# Designing a minibinder against a Bradyrhizobium DUF3010 protein

The site on this DUF3010 domain-containing protein from Bradyrhizobium poses a problem of mixed chemistry. A glycine-rich loop presents a phenylalanine right beside a glutamate, and a nearby helix offers proline and alanine next to lysine and arginine. A binder has to cover the nonpolar groups while leaving the charged ones either a partner or access to water.

The starting design is a helical minibinder of 94 residues. Every structure and every effect on binding described here comes from computational prediction, not from measurement.

Target sequence: MKCCGVEITGSEVILVSVEKLADGSFKIIPSRSARIVLRDSSDQGSVRSFYGAISAFVKTHGVTDFAVRGRNTKGEFAGGAMTFKIEGLIQVVDGCSTVILHPTTIAASKRKHGFEVPKDAFKYQTNAFQAACCFMLK

Starting binder sequence: MSNLSEEETERIIDGLEEFMENLGYTEEDVEETDAQDIADDFFNEFEGAIKDQEDKEKKEEYKERFEEYKEVIDELLTEDGFKELLLEIIRRIQ

This is the structural model for those sequences.
């Protein structure tokens, strides 16, 4: 079973393709171009280029499901406006199903199941990885 | 926390409270989770908040607040007081 975990912060999306192995452990599928930046959200060309880069990632890795780590709209930790624009762009990617997972749901799943981030993972991949694991354990 | 103004202390406590609500920490979760891991979760969340600030002055304000949080939390971790503070916050909002 595979899932693409997604974290969105600032103007950047982080994509982590995760496979659940037969023994129940999780593995990050190595990828290039997994950190994609929306350079200028007021420029249509930039928005189209950003969407195109995500679509290319989908084709390269055979992505069918996005598990997106959600963000609150209010408070000190609220997501920036750009992050919700990017979320919308992900939700309309052709051929993919997208689920938005609230941080409380992901955190509870991590505490319950104890899935650990692989030792060879980069720190910036942690949140996206955990969203994917949470999705695949539902 | 002993060297901070009352206003600074209240701001730090409010931020920790929001963080714990956002991640759904219960009293049991705090007791059973390593203190450094909870601190790392907090720093990860606040780094995201910094990235999400579009206004330069606001972003610099958040960076300064991050350093305040880091100084206080690192001191509490050294003294084994971080979990005690978190539990006190949770019990206060119950």
């Amino acid at each position: 079973m595979k899932c693409c975990g997604v974290e969105i912060t600032g103007s950047e999306v982080i994509l982590v393709s995760v496979e659940k192995l037969a023994d129940g452990s999780f593995k990050i599928i190595p990828s290039r171009s997994a950190r994609i930046v929306l350079r200028d959200s007021s420029d249509q060309g930039s928005v189209r280029s950003f969407y195109g880069a995500i679509s290319a990632f989908v084709k390269t890795h055979g992505v069918t499901d996005f598990a997106v780590r959600g963000r609150n709209t209010k408070g000190e930790f609220a997501g920036g406006a750009m992050t919700f624009k990017i979320e919308g762009l992900i939700q309309v990617v052709d051929g993919c199903s997208t689920v938005i997972l609230h941080p409380t749901t992901i955190a509870a799943s991590k505490r319950k199941h104890g899935f650990e981030v692989p030792k060879d993972a980069f720190k910036y991949q942690t949140n996206a990885f955990q969203a994917a694991c949470c999705f695949m354990l539902k | 926390m002993s060297n901070l103004s009352e206003e600074e202390t209240e701001r730090i406590i409010d931020g920790l409270e929001e963080f714990m609500e956002n991640l759904g920490y219960t009293e049991e979760d705090v007791e059973e989770t390593d203190a450094q891991d909870i601190a790392d979760d907090f720093f990860n969340e606040f780094e995201g908040a910094i990235k999400d600030q579009e206004d330069k002055e606001k972003k610099e304000e958040y960076k300064e607040r991050f350093e305040e949080y880091k100084e206080v939390i690192d001191e509490l971790l050294t003294e084994d007081g971080f979990k005690e503070l978190l539990l006190e916050i949770i019990r206060r909002i119950q």

At the start, binder helices 1 and 3 surround target F77, helix 4 meets target E76, and binder D29, D41 and E45 form salt bridges with target R111, K110 and R69, respectively. All changes are made in the binder. Each mutant is built on and compared with the baseline, the best design so far.

## 1. G15R and N22I

In binder helix 1, G15 only grazes target E76 and F77, while N22 hydrogen bonds to target N72 and, backbone to backbone, to target T104. With both changes, predicted binding is stronger, and this mutant becomes the baseline.

R15 forms a salt bridge with target E76. I22 gives up target N72 to pack against target F77 and P103, keeping the backbone link. The charge pair, the nonpolar contact or both could explain the gain.

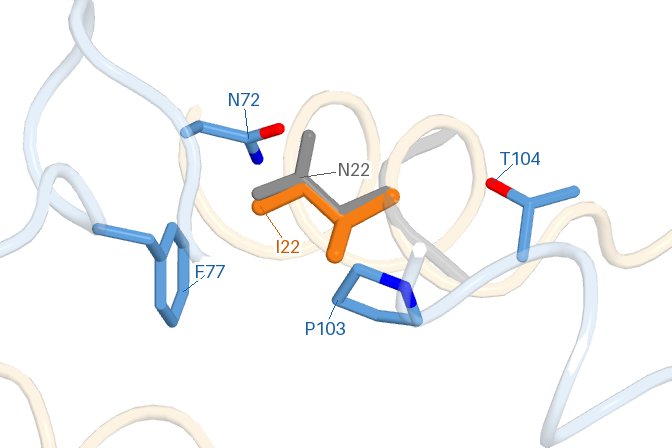
N22I beside target N72, F77, P103 and T104, with the old side chain gray, the new one orange and target residues blue. Throughout, dashed lines are the polar contacts of just the one model drawn; a bond that most other predictions lack is treated as absent in the text.

## 2. I22L

Binder I22 rests against target F77 and P103, its backbone bonded to target T104. The modelled interaction gets stronger with leucine, which is carried forward.

L22 keeps the same partners, and binder E18 regains packing against target E76. The contacts say little about the cause, but leucine generally suits a helix better than β-branched isoleucine does.

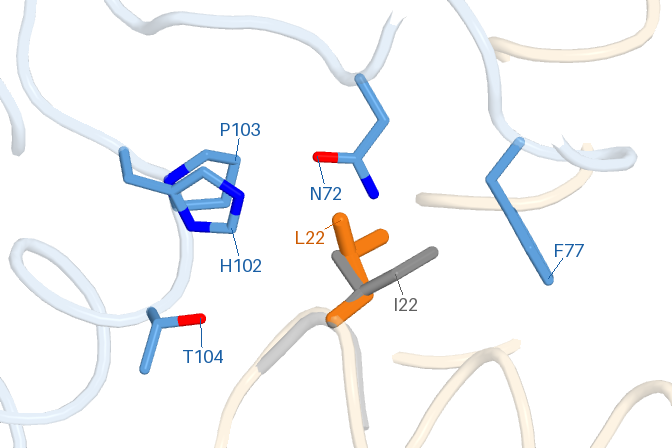
I22L among target N72, F77, H102, P103 and T104.

## 3. Y62W

Y62, in binder helix 4, makes only glancing contact with target E76. Predicted binding is about the same with tryptophan, so the baseline stays.

W62 packs against target E76, while binder F42 and F46 lose contact with target F77. Gains and losses around this loop may cancel.

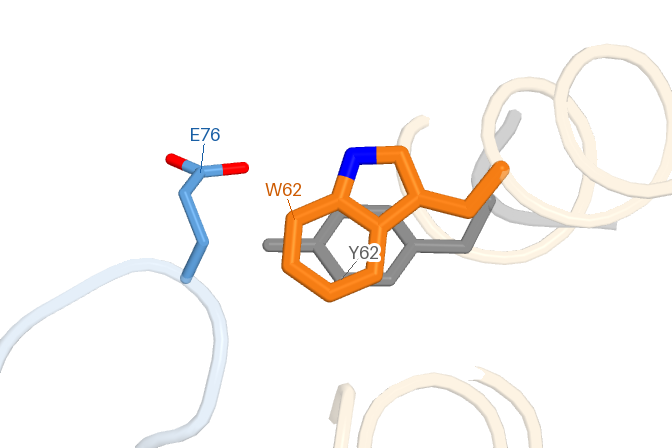
Y62W next to target E76.

## 4. L22M, A49P and Y62F

Binder L22 lies against target F77 and P103, A49 in helix 3 touches target F77, and Y62 brushes target E76. Together the changes make predicted binding much weaker, and none is kept.

M22 reaches target N72 but loses target P103 and the backbone-to-backbone bond with target T104. P49 and F62 keep the old contacts, although proline may distort helix 3. The effects cannot be separated here.

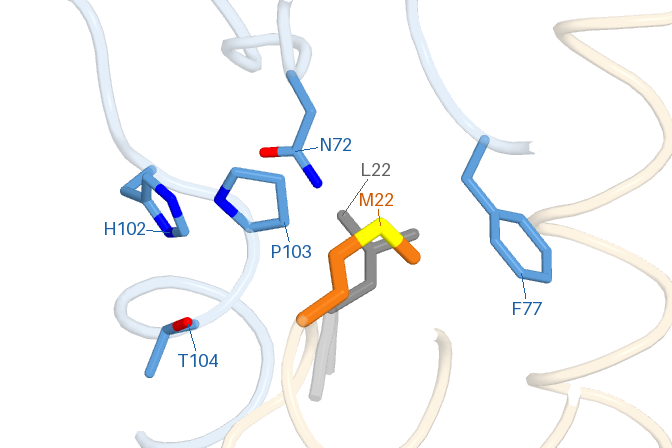
L22M with target N72, F77, H102, P103 and T104.

## 5. F19L, L22W and D29T

F19 in binder helix 1 contacts target F77, L22 spans target F77 and P103, and D29 in helix 2 pairs with target R111. The modelled interaction gets far weaker, leaving the baseline in place.

The mutant cannot be placed reliably on the target, so its contacts are unknown. Tryptophan may be too bulky for position 22, but the other changes could contribute.

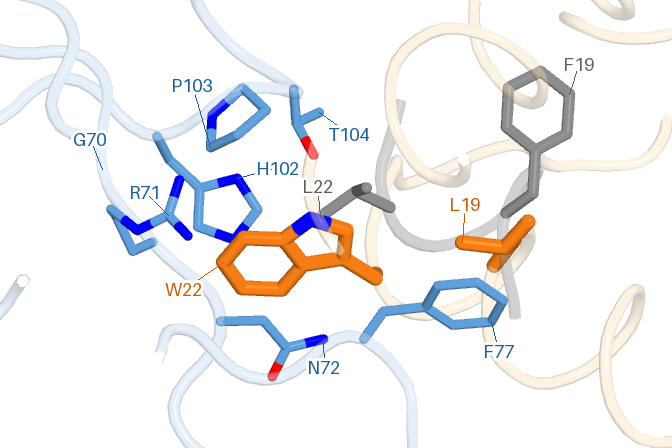
L22W and F19L near target N72, F77, P103 and T104.

## 6. E18L, N44T and D52E

From binder helix 1, E18 lies along target G75, E76 and F77 and hydrogen bonds to that loop's backbone. In helix 3, N44 grazes target N127, and D52 bonds to the backbone of target G10 and G80. Predicted binding is much weaker, and the mutant is dropped.

L18 retains only target F77, and T44 has no stable partner. E52 keeps its backbone bonds but shifts its packing to target T9. The lost hydrogen bond at position 18 is one plausible cause.

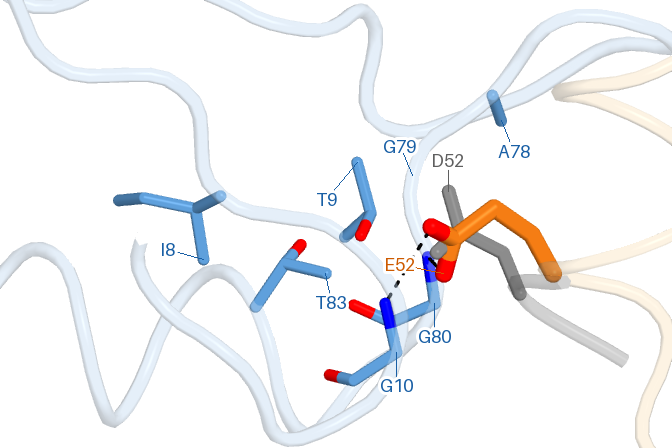
D52E beside target T9, G10, G79 and G80.

## 7. E18M, D29E and A49R

Binder E18 holds the backbone of target E76, D29 pairs with target R111, and A49 sits against target F77. This combination is far weaker in predicted binding and is set aside.

No dependable model of the complex emerges. Methionine cannot reproduce glutamate's hydrogen bonding, and arginine brings charge to a nonpolar contact, but both explanations are conjecture.

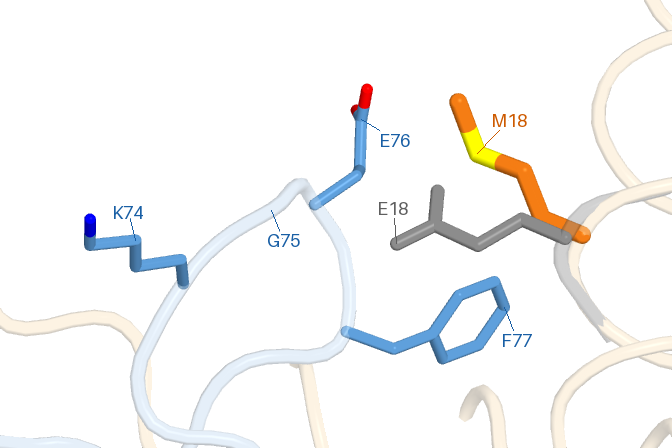
E18M along target K74, G75, E76 and F77.

## 8. E18W

Binder E18 packs along target G75, E76 and F77 and bonds to the backbone of target E76. With tryptophan, the modelled interaction gets weaker, so E18 stays.

W18 touches only target F77 and lacks the hydrogen bond. Binder F19 and L22 lose their packing against target F77 as binder R15 and Y62 gain it. The large ring probably rearranges its neighbours while removing a useful polar anchor.

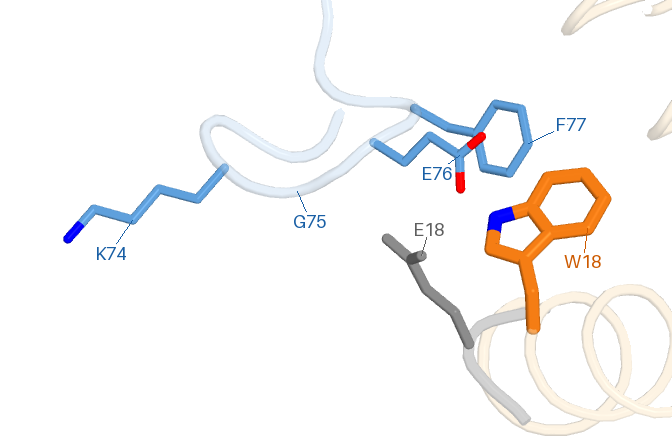
E18W along target K74, G75, E76 and F77.

## 9. D29Q

Binder D29 lies against target R111 and forms a salt bridge with it. Predicted binding is essentially unchanged, and the baseline keeps D29.

Q29 still packs there and makes a hydrogen bond instead, although the backbone of binder G24 loses its bond to the same arginine. A neutral polar partner appears sufficient at position 29.

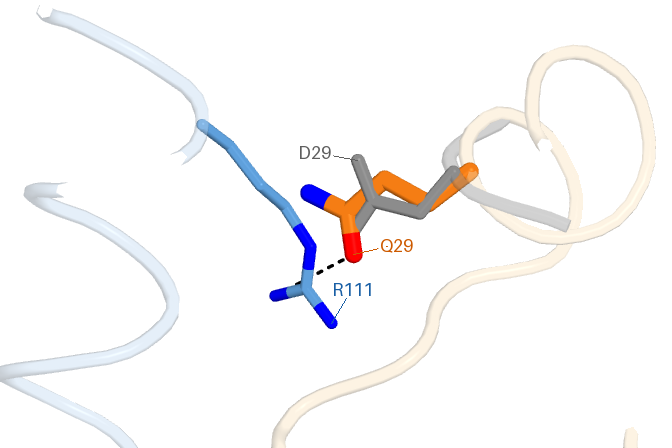
D29Q facing target R111.

## 10. L23S

At the end of binder helix 1, L23 covers target P103 and A107, and its backbone bonds to target R111. Serine makes the modelled interaction much weaker and is not adopted.

The binder has no reliable placement. A small polar side chain presumably cannot cover this nonpolar patch, and the single change ties the loss to position 23.

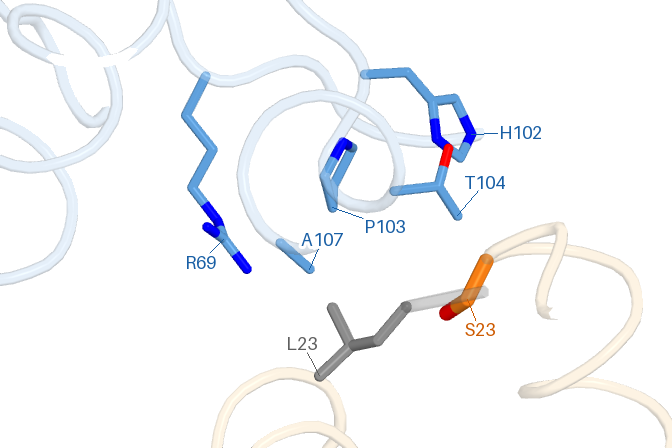
L23S near target R69, H102, P103, T104 and A107.

## 11. A49M and R65Q

Binder A49 touches target F77, and R65 in helix 4 forms a salt bridge with target E76. The modelled interaction holds about level, and the baseline is retained.

M49 packs against target E76, Q65 has no lasting contact, and binder F42 and F46 come away from target F77. The lost salt bridge may be dispensable because binder R15 also pairs with target E76, though the two changes could offset each other.

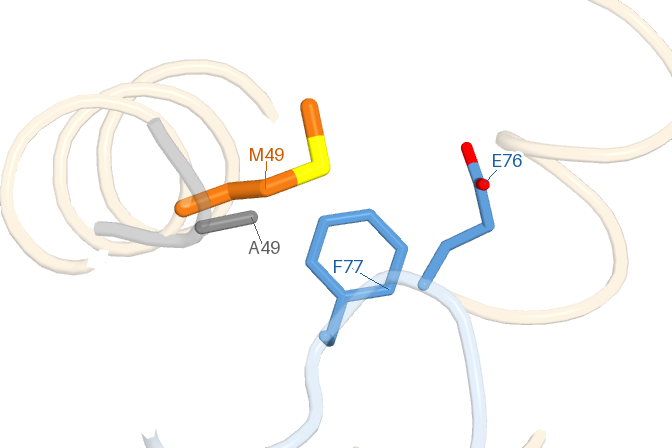
A49M beside target E76 and F77.

## 12. F19L, G48I and Y69N

Binder F19 packs against target F77. Neither G48 in helix 3 nor Y69 in helix 4 has a steady target partner in the baseline. Predicted binding is stronger, and all three changes enter the baseline.

L19 still meets target F77, N69 stays out of contact, and I48 lightly touches target E7, T9, R69, R71 and N127. Binder K51 gains a salt bridge with target E7 and binder Y25 packs against target R111, while some packing is lost, including binder L23 against target P103. Replacing glycine may steady helix 3 and fill a gap, but no mutant isolates that change.

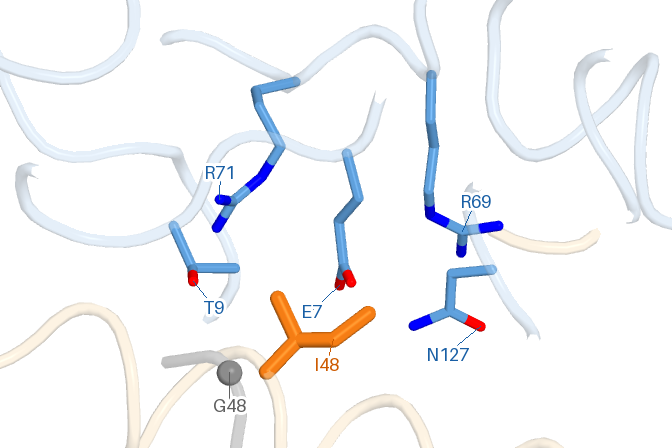
G48I among target E7, T9, R69, R71 and N127.

## 13. N44Y

In the new baseline, binder N44 hydrogen bonds to target N127. The modelled interaction gets weaker with tyrosine, so N44 remains.

Y44 bonds to and packs against target E7 instead. Across the interface, binder L22 loses its backbone-to-backbone bond with target T104, and binder L23 loses target A107 and R111. Accommodating the ring seems to shift the binder at the expense of helix 1.

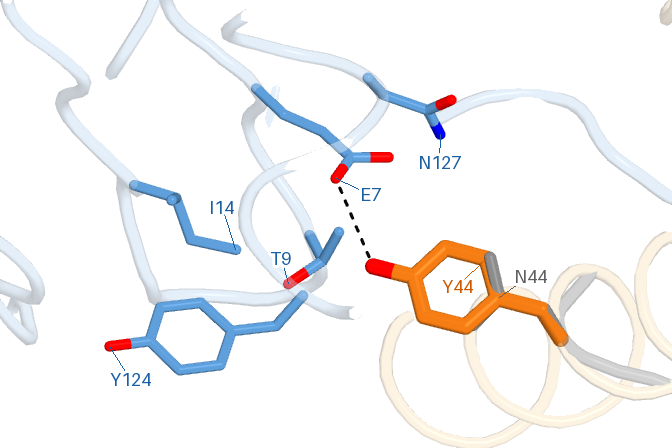
N44Y near target E7, T9, Y124 and N127, with the old binder laid onto the new pose.

## 14. L23S

Binder L23 now packs against target A107 alone and retains its backbone bond to target R111. Predicted binding is again much weaker with serine, and leucine stays.

As in mutant 10, no trustworthy pose results. The same loss in two backgrounds supports a need for nonpolar bulk here.

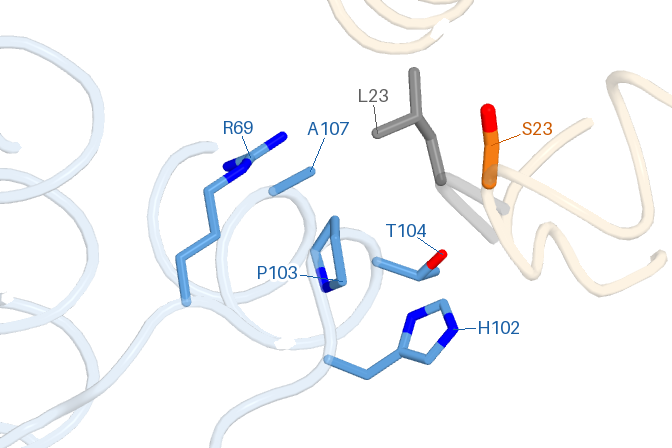
L23S with target R69, H102, P103, T104 and A107.

## 15. Y62F

Binder Y62 only skims target E76. Removing its hydroxyl leaves predicted binding about where it was, and the change is not carried forward.

F62 makes the same faint contact. Together with mutant 3, this suggests that position 62 has little preference among these aromatic side chains, and that the loss in mutant 4 comes from L22M, A49P or both.

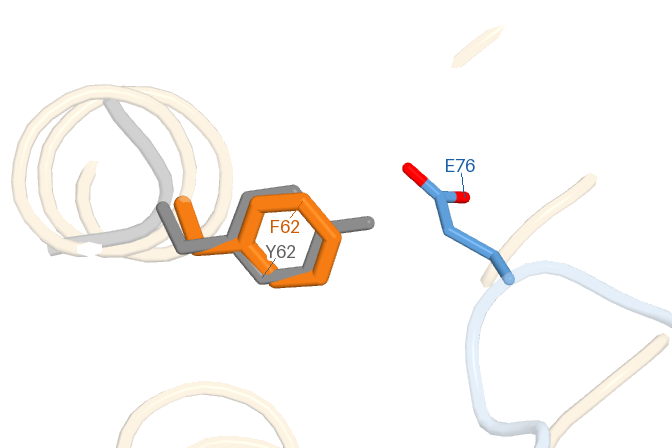
Y62F next to target E76.

## 16. G24S and D41Q

G24, in the loop after binder helix 1, bonds through its backbone to target R111. D41 in helix 3 pairs with target K110. The modelled interaction gets much weaker, and neither change is kept.

Both links disappear: S24 packs against target T104, and Q41 merely grazes target R111. The turn may need glycine's backbone freedom, the salt bridge may matter, or both.

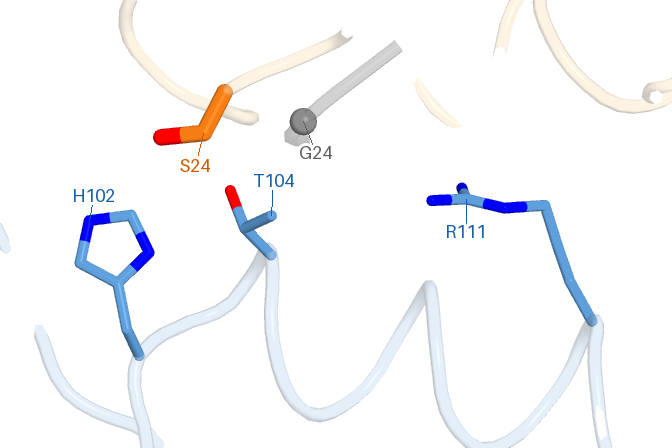
G24S near target H102, T104 and R111.

## 17. L22F, G24H and E45Y

Binder L22 contacts target P103 and T104, G24 bonds to target R111, and E45 in helix 3 pairs with target R69 while touching target F77. Predicted binding is far weaker, so the baseline stands.

The pose is too uncertain to read contacts from. Three new rings could crowd the interface, and tyrosine cannot replace the salt bridge, but no single change can be blamed.

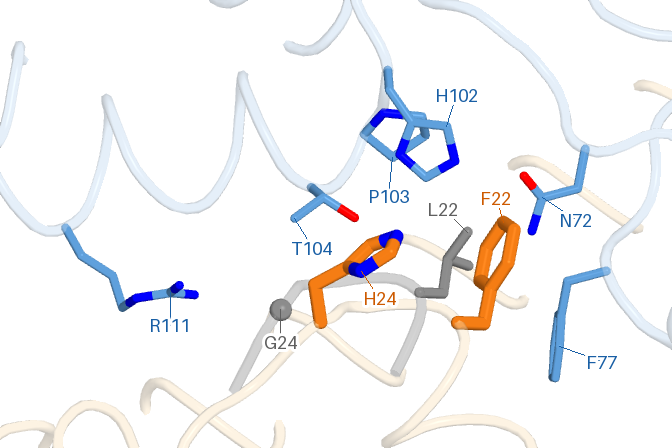
L22F and G24H near target F77, P103, T104 and R111, with the mutant laid onto the earlier design's pose.

## 18. A49I and D52Q

Binder A49 touches target F77, while D52 bonds to the backbone of target G10 and forms a salt bridge with target R71. With this pair the modelled interaction gets much weaker, and the baseline is unchanged.

I49 still meets target F77, but Q52 only packs against target R71. Binder E45 loses target F77, and binder E54 leaves target G10 and S11. Losing aspartate's polar links is a likely cause, though branching at position 49 may contribute.

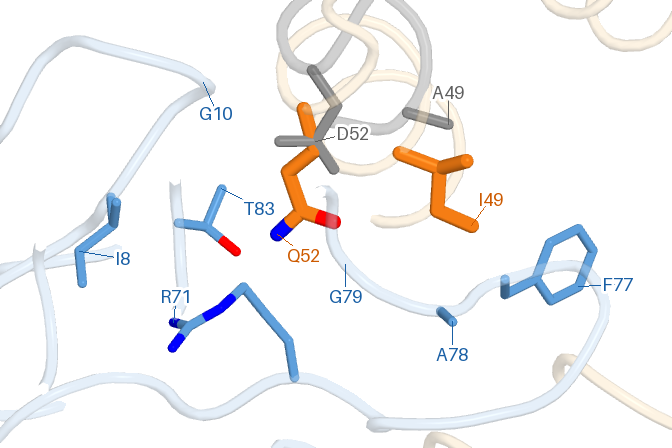
D52Q and A49I among target G10, R71, F77 and G79.

## The final design and what this target wants

The best design is mutant 12, which carries G15R, F19L, N22L, G48I and Y69N relative to the start. Its predicted binding is much stronger than the starting design's, and its interface is modelled with confidence.

Final binder sequence: MSNLSEEETERIIDRLEELMELLGYTEEDVEETDAQDIADDFFNEFEIAIKDQEDKEKKEEYKERFEENKEVIDELLTEDGFKELLLEIIRRIQ

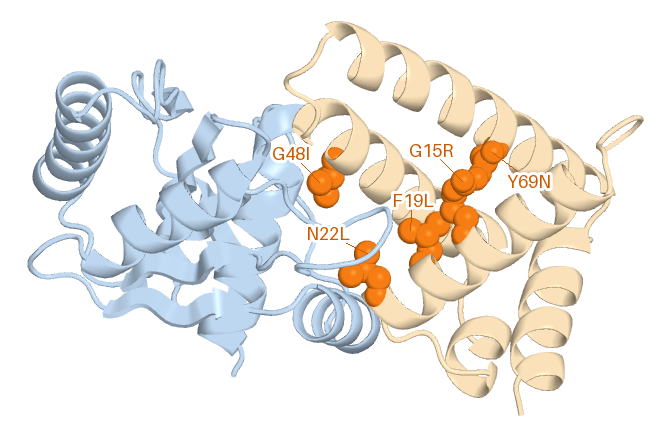
The whole final complex, with the target pale blue, the binder pale orange and side chains that differ from the start as orange spheres.

The predictions favor aliphatic side chains at the end of binder helix 1, against target P103 and A107. Single changes give the clearest evidence: leucine outperforms isoleucine at position 22 and far outperforms serine at 23. Backbone hydrogen bonds from binder positions 22 to 24 tie this segment to target T104 and R111.

At target E76 and F77, the favored binder combines nonpolar cover from L19, F46, A49 and F66 with a positive charge at 15 and a glutamate at 18 that bonds to the target backbone. Along helix 3, it keeps a small polar residue at 44 for target N127, isoleucine at 48, and acids at 41, 45 and 52 for target K110, R69 and R71. Support for positions 15 and 48 and for those three acids comes only from combined changes.

The predictions tolerate glutamine at binder position 29 and phenylalanine or tryptophan at 62. They disfavor serine at 23 and large rings at 18 or 44, where new contacts come at the cost of existing ones. Less certainly, they also argue against aromatics at 22, replacing glycine at 24 and proline within helix 3.